Designing a nanobody against an SRCR domain-containing protein

The target is a protein from jawed vertebrates (Gnathostomata) that contains a scavenger receptor cysteine-rich (SRCR) domain. The sequence used here may be only part of the full protein.

Target sequence: MPSAMPSPCSAPCILAALLFLWAQAQAQNEPAKIQLRLAGSKRKHNEGRVEVYYNGEWGTVCDDDFSIYAATVVCRELGYVEAVSWSPSAKFGQGEGRIWLDNVHCTGREVTLAECSSNGFGVSDCKHSEDVGVVCSTRRIPGFRFVGALANNVEVNHCHYSASPSKPSRS

The site is made almost entirely of loops and is rich in acidic side chains. It includes the target's D63, D64 and D65, and a stretch from V123 to E130 that holds D125 and the basic K127.

The binder is a nanobody of 117 residues, with binding loops called CDR1, CDR2 and CDR3. Positions are counted straight along each chain, without an antibody numbering scheme.

Starting sequence: QVQLQESGGGLVQPGGSLRLSCAASGSISSILKMGWYRQAPGKQREPVAISYSDGSTKYAEPVKGRFTISRDNAQNKVYLQMNSLKPEDTAVYYCWLKEASQYPKSWGQGTQVTVSS

This is the structural model for those sequences.
């Protein structure tokens, strides 16, 4: 790693980290507060079983009526540009505990999975053999490293975020 | 191509009982789960009772102790015994199943249950 780039990026990276923390605080001010993670025994960074932290517990999301639109909301909430695919039937392994969401319907424009319609938290006809997973793009949301909030998306080139911006068309 | 046909709905007095039946036909490879949803006027469809392939069951809280799901795996049938019916149980009841290899649920056309004095 170039010593100059880690050292010269200290202030911009600290600013990006502070902006990230501010953005997480703004998301915690949403009506339903959740956190997301991708899990599973064979998980890569950008893929895995969708898990939701709600009411003090990590739980899963059922594959019933799940869609690429819901996957997109999940992946964007995690800082990826878009979803590549999603998988039913616990492809990334079965989780444990609660199944927090079932029959999730998203437009794809929601800022958090919690804003999508569903049966309500904890209301499900599912078992963990139905835990949904997603594959997110490896491309990160531009400007996340420059501003923590969606409202201000400023690029900070010096933290080695490649800003080459063209997304593949997915239609 | 699973086809589901409900029967047994109708009008009943509060405190009464009904037994719903659902027959599944067509090409059925395996059944992960099956059961009943209901939809009251102006409300979102909600789960009522589920029978899983391992024999376990799950009930919505408002119906626990009053409703009983049972399943005939050999004939691909599911039943819902509804006792101590209340006006708030009034809804269209939908049979459904999910095959292990089928991603979307298969749904019946519904049967009306009306609990009215």
């Amino acid at each position: 790693m170039p010593s100059a780039m880690p050292s010269p990026c200290s202030a911009p990276c600290i600013l990006a980290a502070l902006l990230f923390l501010w953005a997480q605080a703004q998301a915690q001010n949403e009506p339903a507060k959740i956190q997301l993670r991708l899990a599973g025994s064979k998980r890569k960074h950008n893929e895995g079983r969708v898990e939701v932290y709600y009411n003090g517990e990590w739980g899963t999301v059922c594959d019933d009526d799940f869609s690429i639109y819901a996957a997109t909301v999940v992946c964007r909430e995690l800082g990826y540009v878009e979803a590549v695919s999603w998988s039913p039937s616990a492809k990334f392994g079965q989780g444990e505990g609660r199944i927090w969401l079932d029959n999730v319907h998203c437009t794809g424009r929601e800022v958090t999975l919690a804003e999508c319609s569903s049966n309500g938290f904890g209301v499900s006809d599912c078992k963990h053999s139905e835990d949904v997973g997603v594959v997110c793009s490896t491309r990160r949301i531009p400007g996340f490293r420059f501003v923590g909030a969606l409202a201000n998306n400023v690029e900070v080139n010096h933290c080695h975020y490649s800003a080459s911006p063209s997304k593949p068309s997915r239609s | 191509q699973v086809q589901l046909q409900e029967s047994g709905g109708g009008l009943v007095q509060p405190g009464g009982s009904l037994r719903l039946s659902c027959a599944a036909s067509g090409s059925i490879s395996s059944i992960l789960k099956m059961g009943w949803y209901r939809q009251a006027p102006g409300k979102q469809r909600e789960p009522v009772a589920i029978s899983y392939s391992d024999g376990s069951t799950k009930y919505a809280e408002p119906v626990k102790g009053r409703f009983t799901i049972s399943r005939d795996n050999a004939q691909n049938k599911v039943y819902l015994q509804m006792n101590s019916l209340k006006p708030e149980d009034t809804a269209v009841y939908y049979c459904w199943l999910k095959e292990a290899s089928q991603y979307p649920k298969s749904w019946g056309q519904g049967t009306q249950v009306t609990v009215s004095s």

At the outset, the binder's K33, K98 and K105 form salt bridges with the target's acids. Its Y37, I50 and W96 gather around the target's D125, while its Y52, D54 and S56 meet the target's K127. All the structures and binding outcomes described here are computed, and none has been measured. Each candidate is compared with the parent sequence, meaning the best design up to that point.

1. The mutation is K to R at position 105 in CDR3, where the lysine forms salt bridges with the target's D64 and D125. How does this change predicted affinity? It probably lowers it, and the parent sequence stays. The candidate has no reliably modelled binding pose, so the arginine's contacts are unknown. The positive charge is preserved, which suggests that the broad, flat tip of arginine suits this spot less well than the compact amino group of lysine.

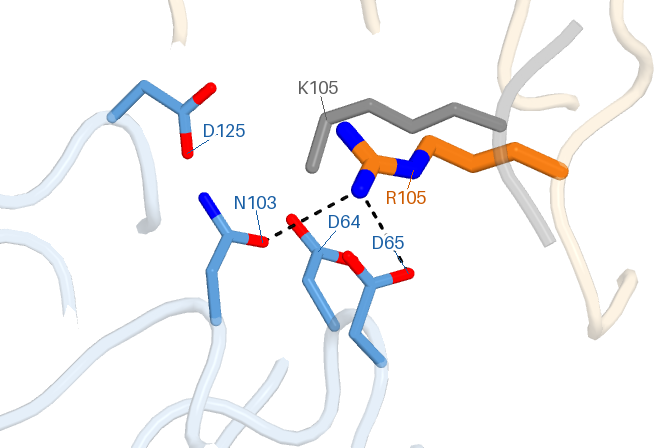
K to R at position 105 is shown with the target's D64, D65, N103 and D125, with the old side chain in gray, the new one in orange and target residues in blue. Here and below, any dashes link polar atoms that lie close in one sampled model; only those that persist from model to model count as bonds in the text.

2. The proline at position 104 in CDR3 makes no consistent contact with the target. Does P to V at position 104 improve predicted binding? Yes, and the candidate becomes the parent sequence. The valine only grazes the target's D65, which seems too little to explain the gain. Removing the proline ring may let the backbone settle differently beside the binder's K105.

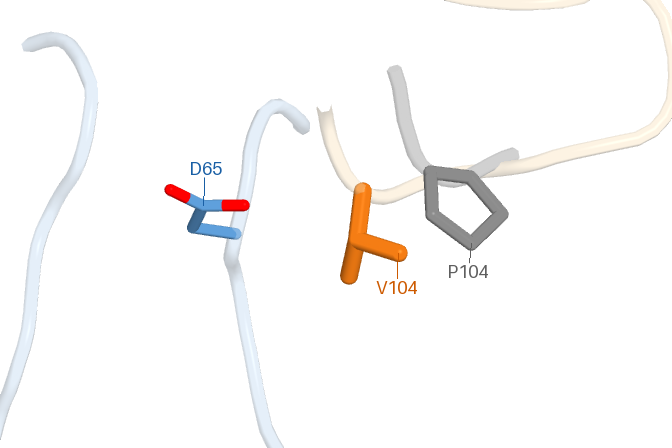
P to V at position 104 is shown with the target's D65.

3. The binder's Y52, in CDR2, lies against the target's K127 and hydrogen bonds to the backbone of D125. Which direction does computed binding move with Y to F at position 52? It stays about flat, so the tyrosine is kept. Phenylalanine cannot make the hydrogen bond, but its ring rests on the target's C126 and K127. The hydroxyl therefore appears dispensable as long as the ring packing remains.

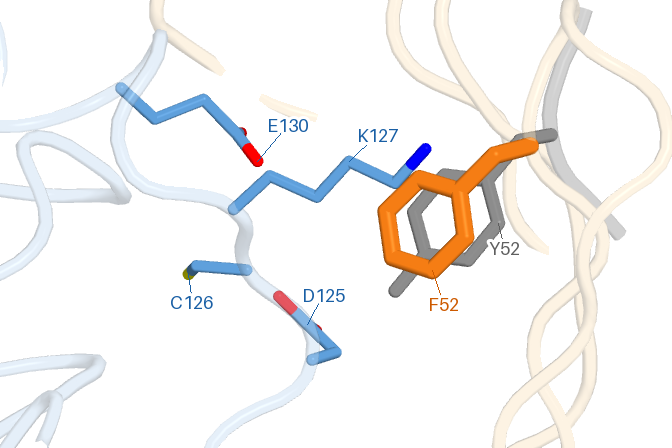
Y to F at position 52 is shown with the target's D125, C126, K127 and E130.

4. This candidate combines I to Y at position 50, Y to W at position 52 and S to Y at position 56, all in CDR2. In the parent sequence, I50 sits against the target's D125, Y52 touches the D125 backbone and K127, and S56 hydrogen bonds to K127. Are these mutations likely to hurt the interaction? Yes, predicted binding is far worse, and they are dropped. No dependable pose emerges. Each replacement is larger than the original, so crowding against the target's loop is a plausible cause, though no single mutation can be blamed.

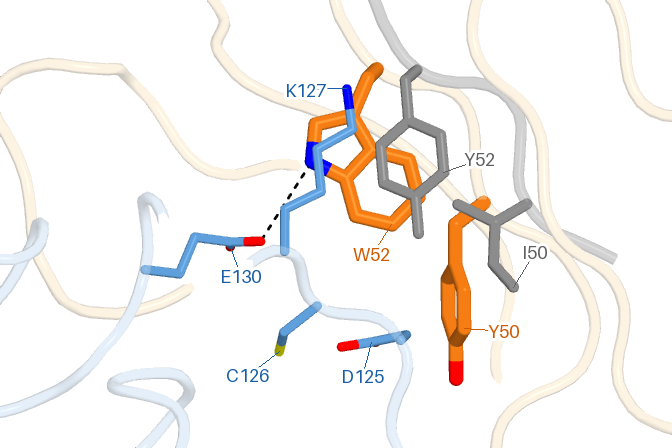
Y to W at position 52 and I to Y at position 50 are shown with the target's D125, C126, K127 and E130.

5. The binder's Q102, in CDR3, has no lasting contact with the target. Would Q to I at position 102 be a gain or a loss for predicted binding? Neither one, and the parent sequence is unchanged. Isoleucine also stays clear of the target, so trading a polar side chain for a hydrophobic one seems to offer nothing in this background.

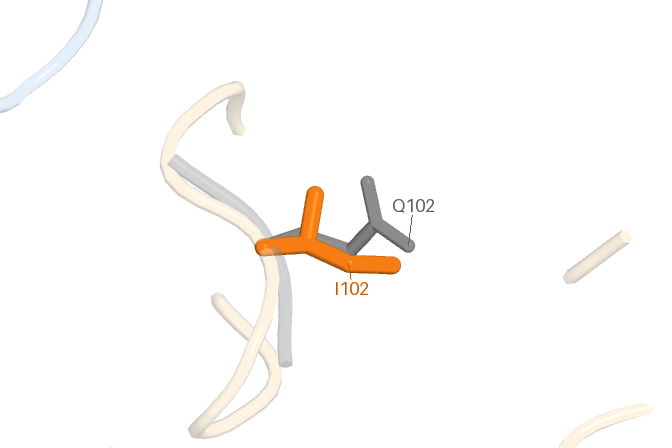
Q to I at position 102 is shown, with no target residue near enough to draw.

6. The mutations are A to S at position 100, Q to G at position 102 and V to P at position 104, all in CDR3. Of the old residues, only V104 reaches the target, brushing D65. Is the target expected to be held more firmly than by the parent sequence? No, about as firmly, so none is carried forward. The new S100 and G102 make no regular contact, and the restored proline brushes D65 as valine does. Elsewhere, the binder's Y37 loses its hydrogen bond to the target's N103. Proline returns at no evident cost in this combination, so the advantage of valine may depend on its neighbors.

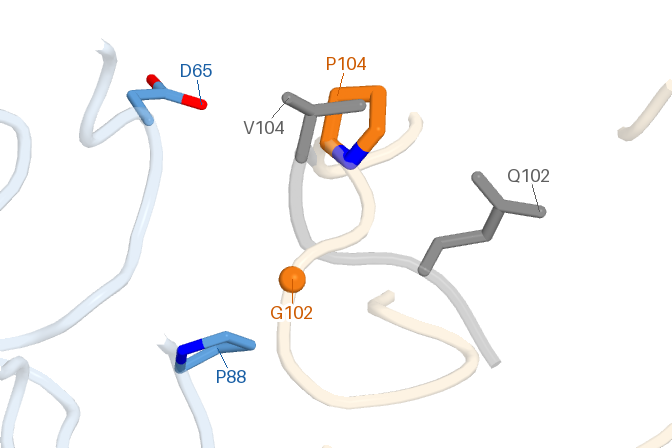
V to P at position 104 and Q to G at position 102 are shown with the target's D65 and P88.

7. This candidate carries L to F at position 32 in CDR1, S to D at position 53 in CDR2 and K to R at position 98 in CDR3. The binder's L32 rests on the target's E130, S53 has no stable contact, and K98 forms salt bridges with the target's D63, D64 and E130. How do these mutations change predicted affinity? They probably raise it, and all three enter the parent sequence. F32 and R98 keep their predecessors' partners, and D53 stays off the target.

The differences appear elsewhere. The binder's Y103 gains packing on the target's D63 and a hydrogen bond to S89. The binder's K58 moves its hydrogen bond from the backbone of the target's S124 to that of C126, and the binder's Y37 loses its bond to the target's N103. Arginine can spread hydrogen bonds across neighboring acids and phenylalanine offers a wider packing surface, so the binder may seat itself better, but the credit belongs to the set.

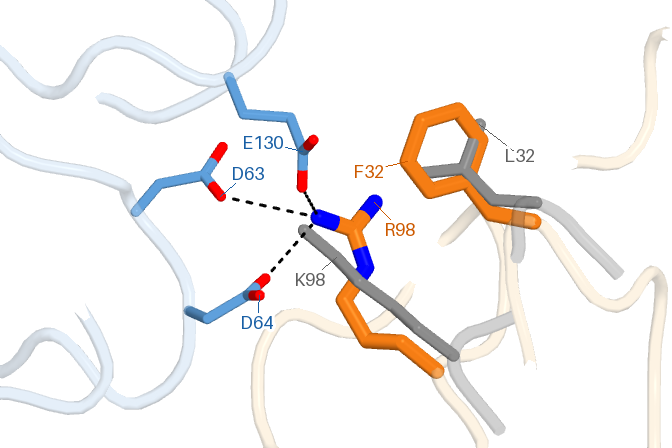
K to R at position 98 and L to F at position 32 are shown with the target's D63, D64 and E130.

8. The binder's V104 makes only glancing contact with the target's D65. Does V to I at position 104 improve predicted binding? No, it is roughly neutral, and valine stays. Isoleucine touches D65 just as lightly, so its extra carbon apparently finds nothing useful to pack against.

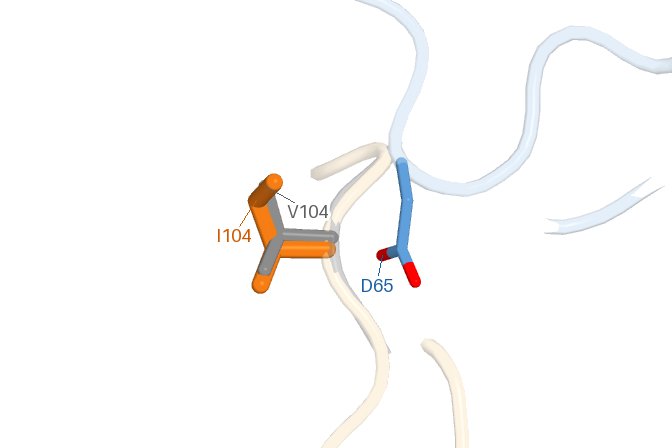
V to I at position 104 is shown with the target's D65.

9. The mutation is Q to I at position 102, now in a parent sequence that includes F32, D53 and R98. The glutamine still has no steady partner on the target. Which direction does computed binding move? Upward, and this candidate becomes the parent sequence. Isoleucine has no steady partner either, and the binder's K33 loses a hydrogen bond to the backbone of the target's D125, so the contacts do not explain the gain. An effect on the shape of CDR3 is possible. Since the same mutation is neutral in candidate 5, its value seems to depend on the surrounding sequence.

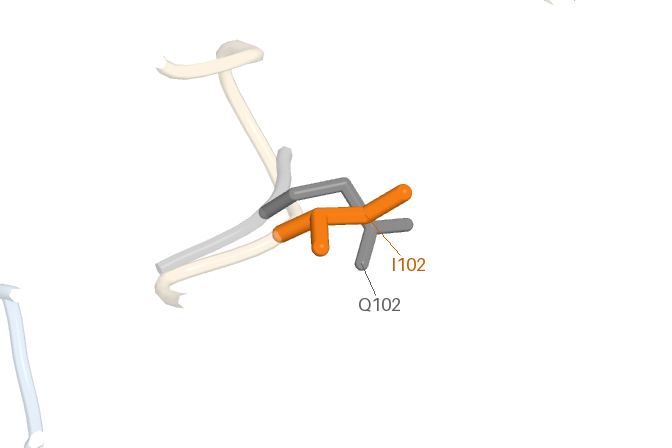
Q to I at position 102 is shown without target residues, as none lies close enough.

10. The binder's A100, in CDR3, does not consistently touch the target. Is A to V at position 100 likely to hurt the interaction? No, predicted binding stays about the same, and alanine is retained. Valine does not engage the target either, which probably explains why its added bulk matters little. The binder's framework residue Q44 picks up a hydrogen bond to the backbone of the target's S118, with no clear benefit.

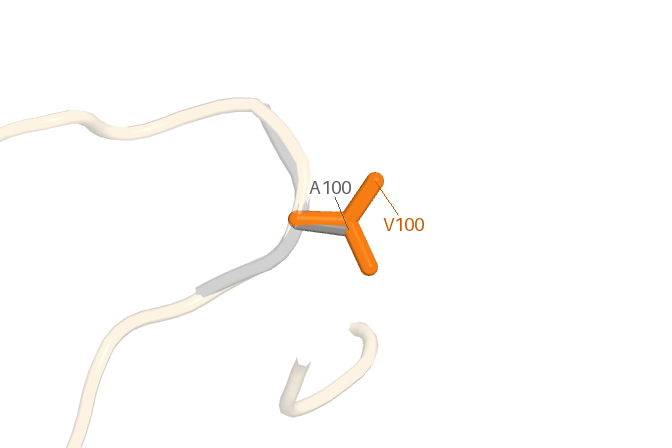
A to V at position 100 is shown, with no target residue within drawing range.

11. In the current parent sequence, Y52 still lies along the target's K127 and hydrogen bonds to the D125 backbone. Would Y to F at position 52 be a gain or a loss here? Neither is predicted, so tyrosine remains. Phenylalanine keeps the K127 packing and gives up the hydrogen bond. The binder's K33 and Q44 gain bonds to the target backbone at D125 and S118 respectively, while its K105 loses packing on the target's D64 and N103. These shifts may offset one another, and the hydroxyl again looks optional.

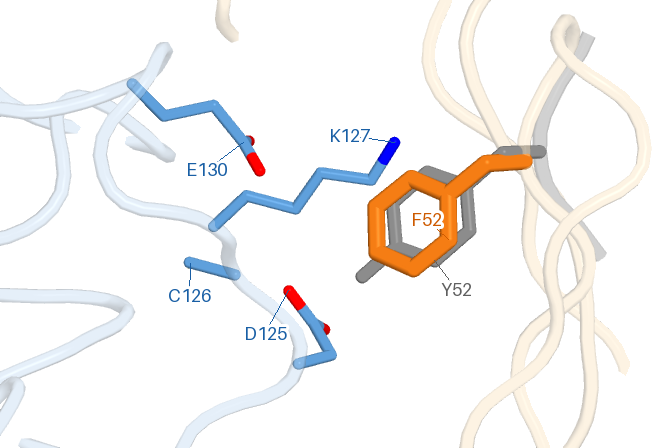
Y to F at position 52 is shown beside the target's D125, C126, K127 and E130.

12. The binder's T57, in CDR2, makes no regular contact with the target. Does T to I at position 57 leave the target bound more firmly? No, the modelled binding is about as firm, and threonine is kept. Isoleucine makes no regular contact either. Although the binder's S56 and K58 both reach the target, the side chain between them probably points away.

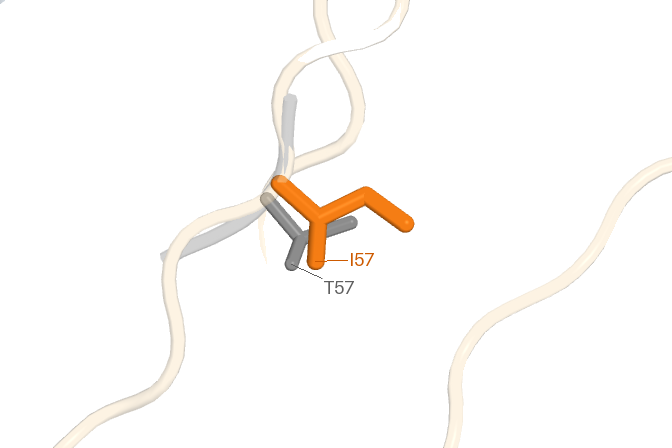
T to I at position 57 is shown, with no target residue close enough to include.

13. The binder's Y103, in CDR3, packs against the target's D63, W86 and P88 and hydrogen bonds to S89, while its backbone pairs with that of the target's D65. How does Y to M at position 103 change predicted affinity? It probably lowers it, so the mutation is dropped. Methionine keeps the same packing partners and the backbone pairing, but loses the bond to S89. That loss is a likely cause, and a flexible chain may also fit against tryptophan and proline less well than a flat ring.

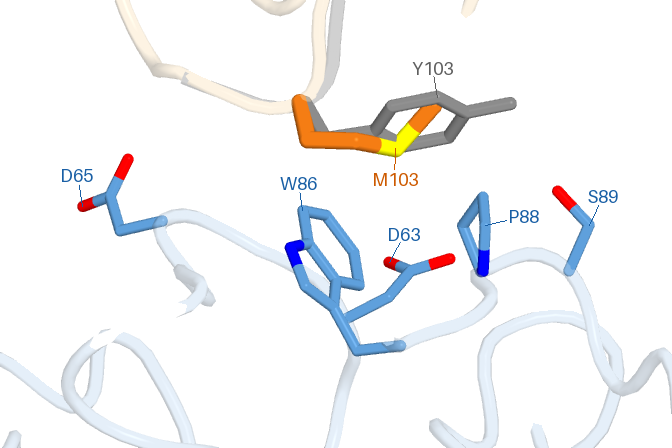
Y to M at position 103 is shown with the target's D63, D65, W86, P88 and S89.

14. In this parent sequence, the binder's K105 forms salt bridges with the target's D64, D102 and D125. It also packs against the target's D64 and N103, hydrogen bonds to N103, and makes a hydrogen bond through its backbone to D65. Does K to R at position 105 improve predicted binding here? No, it makes it far worse, and lysine stays. Arginine is modelled with all the same contacts, so these do not account for the drop. Together with candidate 1, this suggests an enclosed acidic site that takes the larger group only with strain.

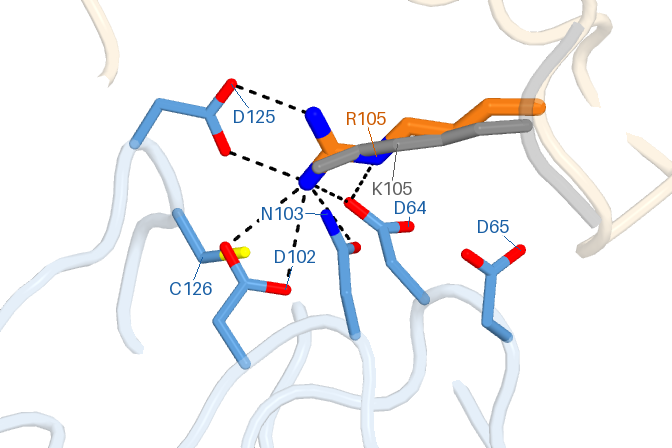
K to R at position 105 is shown with the target's D64, D65, D102, N103, D125 and C126.

15. The binder's S101, in CDR3, has no persistent contact with the target. Which direction does computed binding move with S to G at position 101? It holds roughly level, and the parent sequence stands. Glycine makes no persistent contact either, so the serine side chain seems to contribute little.

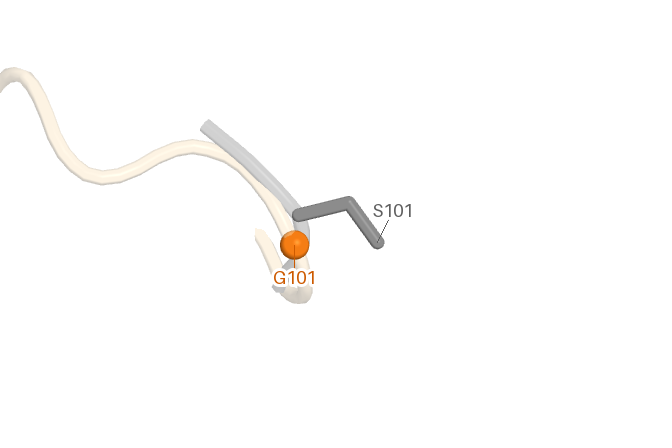
S to G at position 101 is shown, with no target residue near enough to appear.

The best design overall is candidate 9. It differs from the start by L to F at position 32, S to D at position 53, K to R at position 98, Q to I at position 102 and P to V at position 104. It is predicted to bind far better than the starting sequence, although confidence in its modelled interface is only moderate.

Final sequence: QVQLQESGGGLVQPGGSLRLSCAASGSISSIFKMGWYRQAPGKQREPVAISYDDGSTKYAEPVKGRFTISRDNAQNKVYLQMNSLKPEDTAVYYCWLREASIYVKSWGQGTQVTVSS

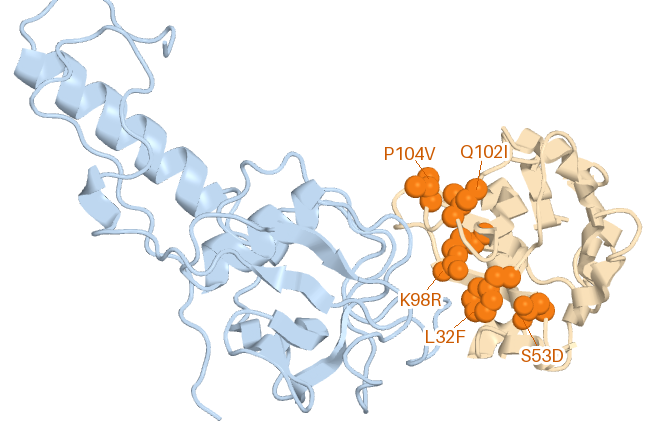
The whole final complex is shown with the target in pale blue, the binder in pale orange and the side chains that differ from the start as orange spheres.

Against this target, the predictions favor a binder that brings positive charge to the acidic loops, with the shape of each side chain suited to its place. The binder's K33 meets the target's D64, D125 and E130, and its R98 meets D63, D64 and E130. Arginine at position 98 is supported only in company with F32, which rests on the target's E130, and D53. At position 105, among the target's D64, D102 and D125, lysine is clearly preferred. At position 103, tyrosine is favored over methionine, offering a ring for the target's W86 and P88 and a hydroxyl for S89.

Around the target's D125 and K127, the favored design keeps the binder's Y37, I50 and W96 for packing, D54 for a salt bridge and S56 for a hydrogen bond, though none of these is varied alone. Position 52 accepts either tyrosine or phenylalanine. Away from the main contacts, the binder's I102 and V104 help in particular backgrounds, while the mutations tried at positions 57, 100 and 101 make little difference. The predictions argue against arginine at position 105, methionine at position 103, and enlarging positions 50, 52 and 56 together.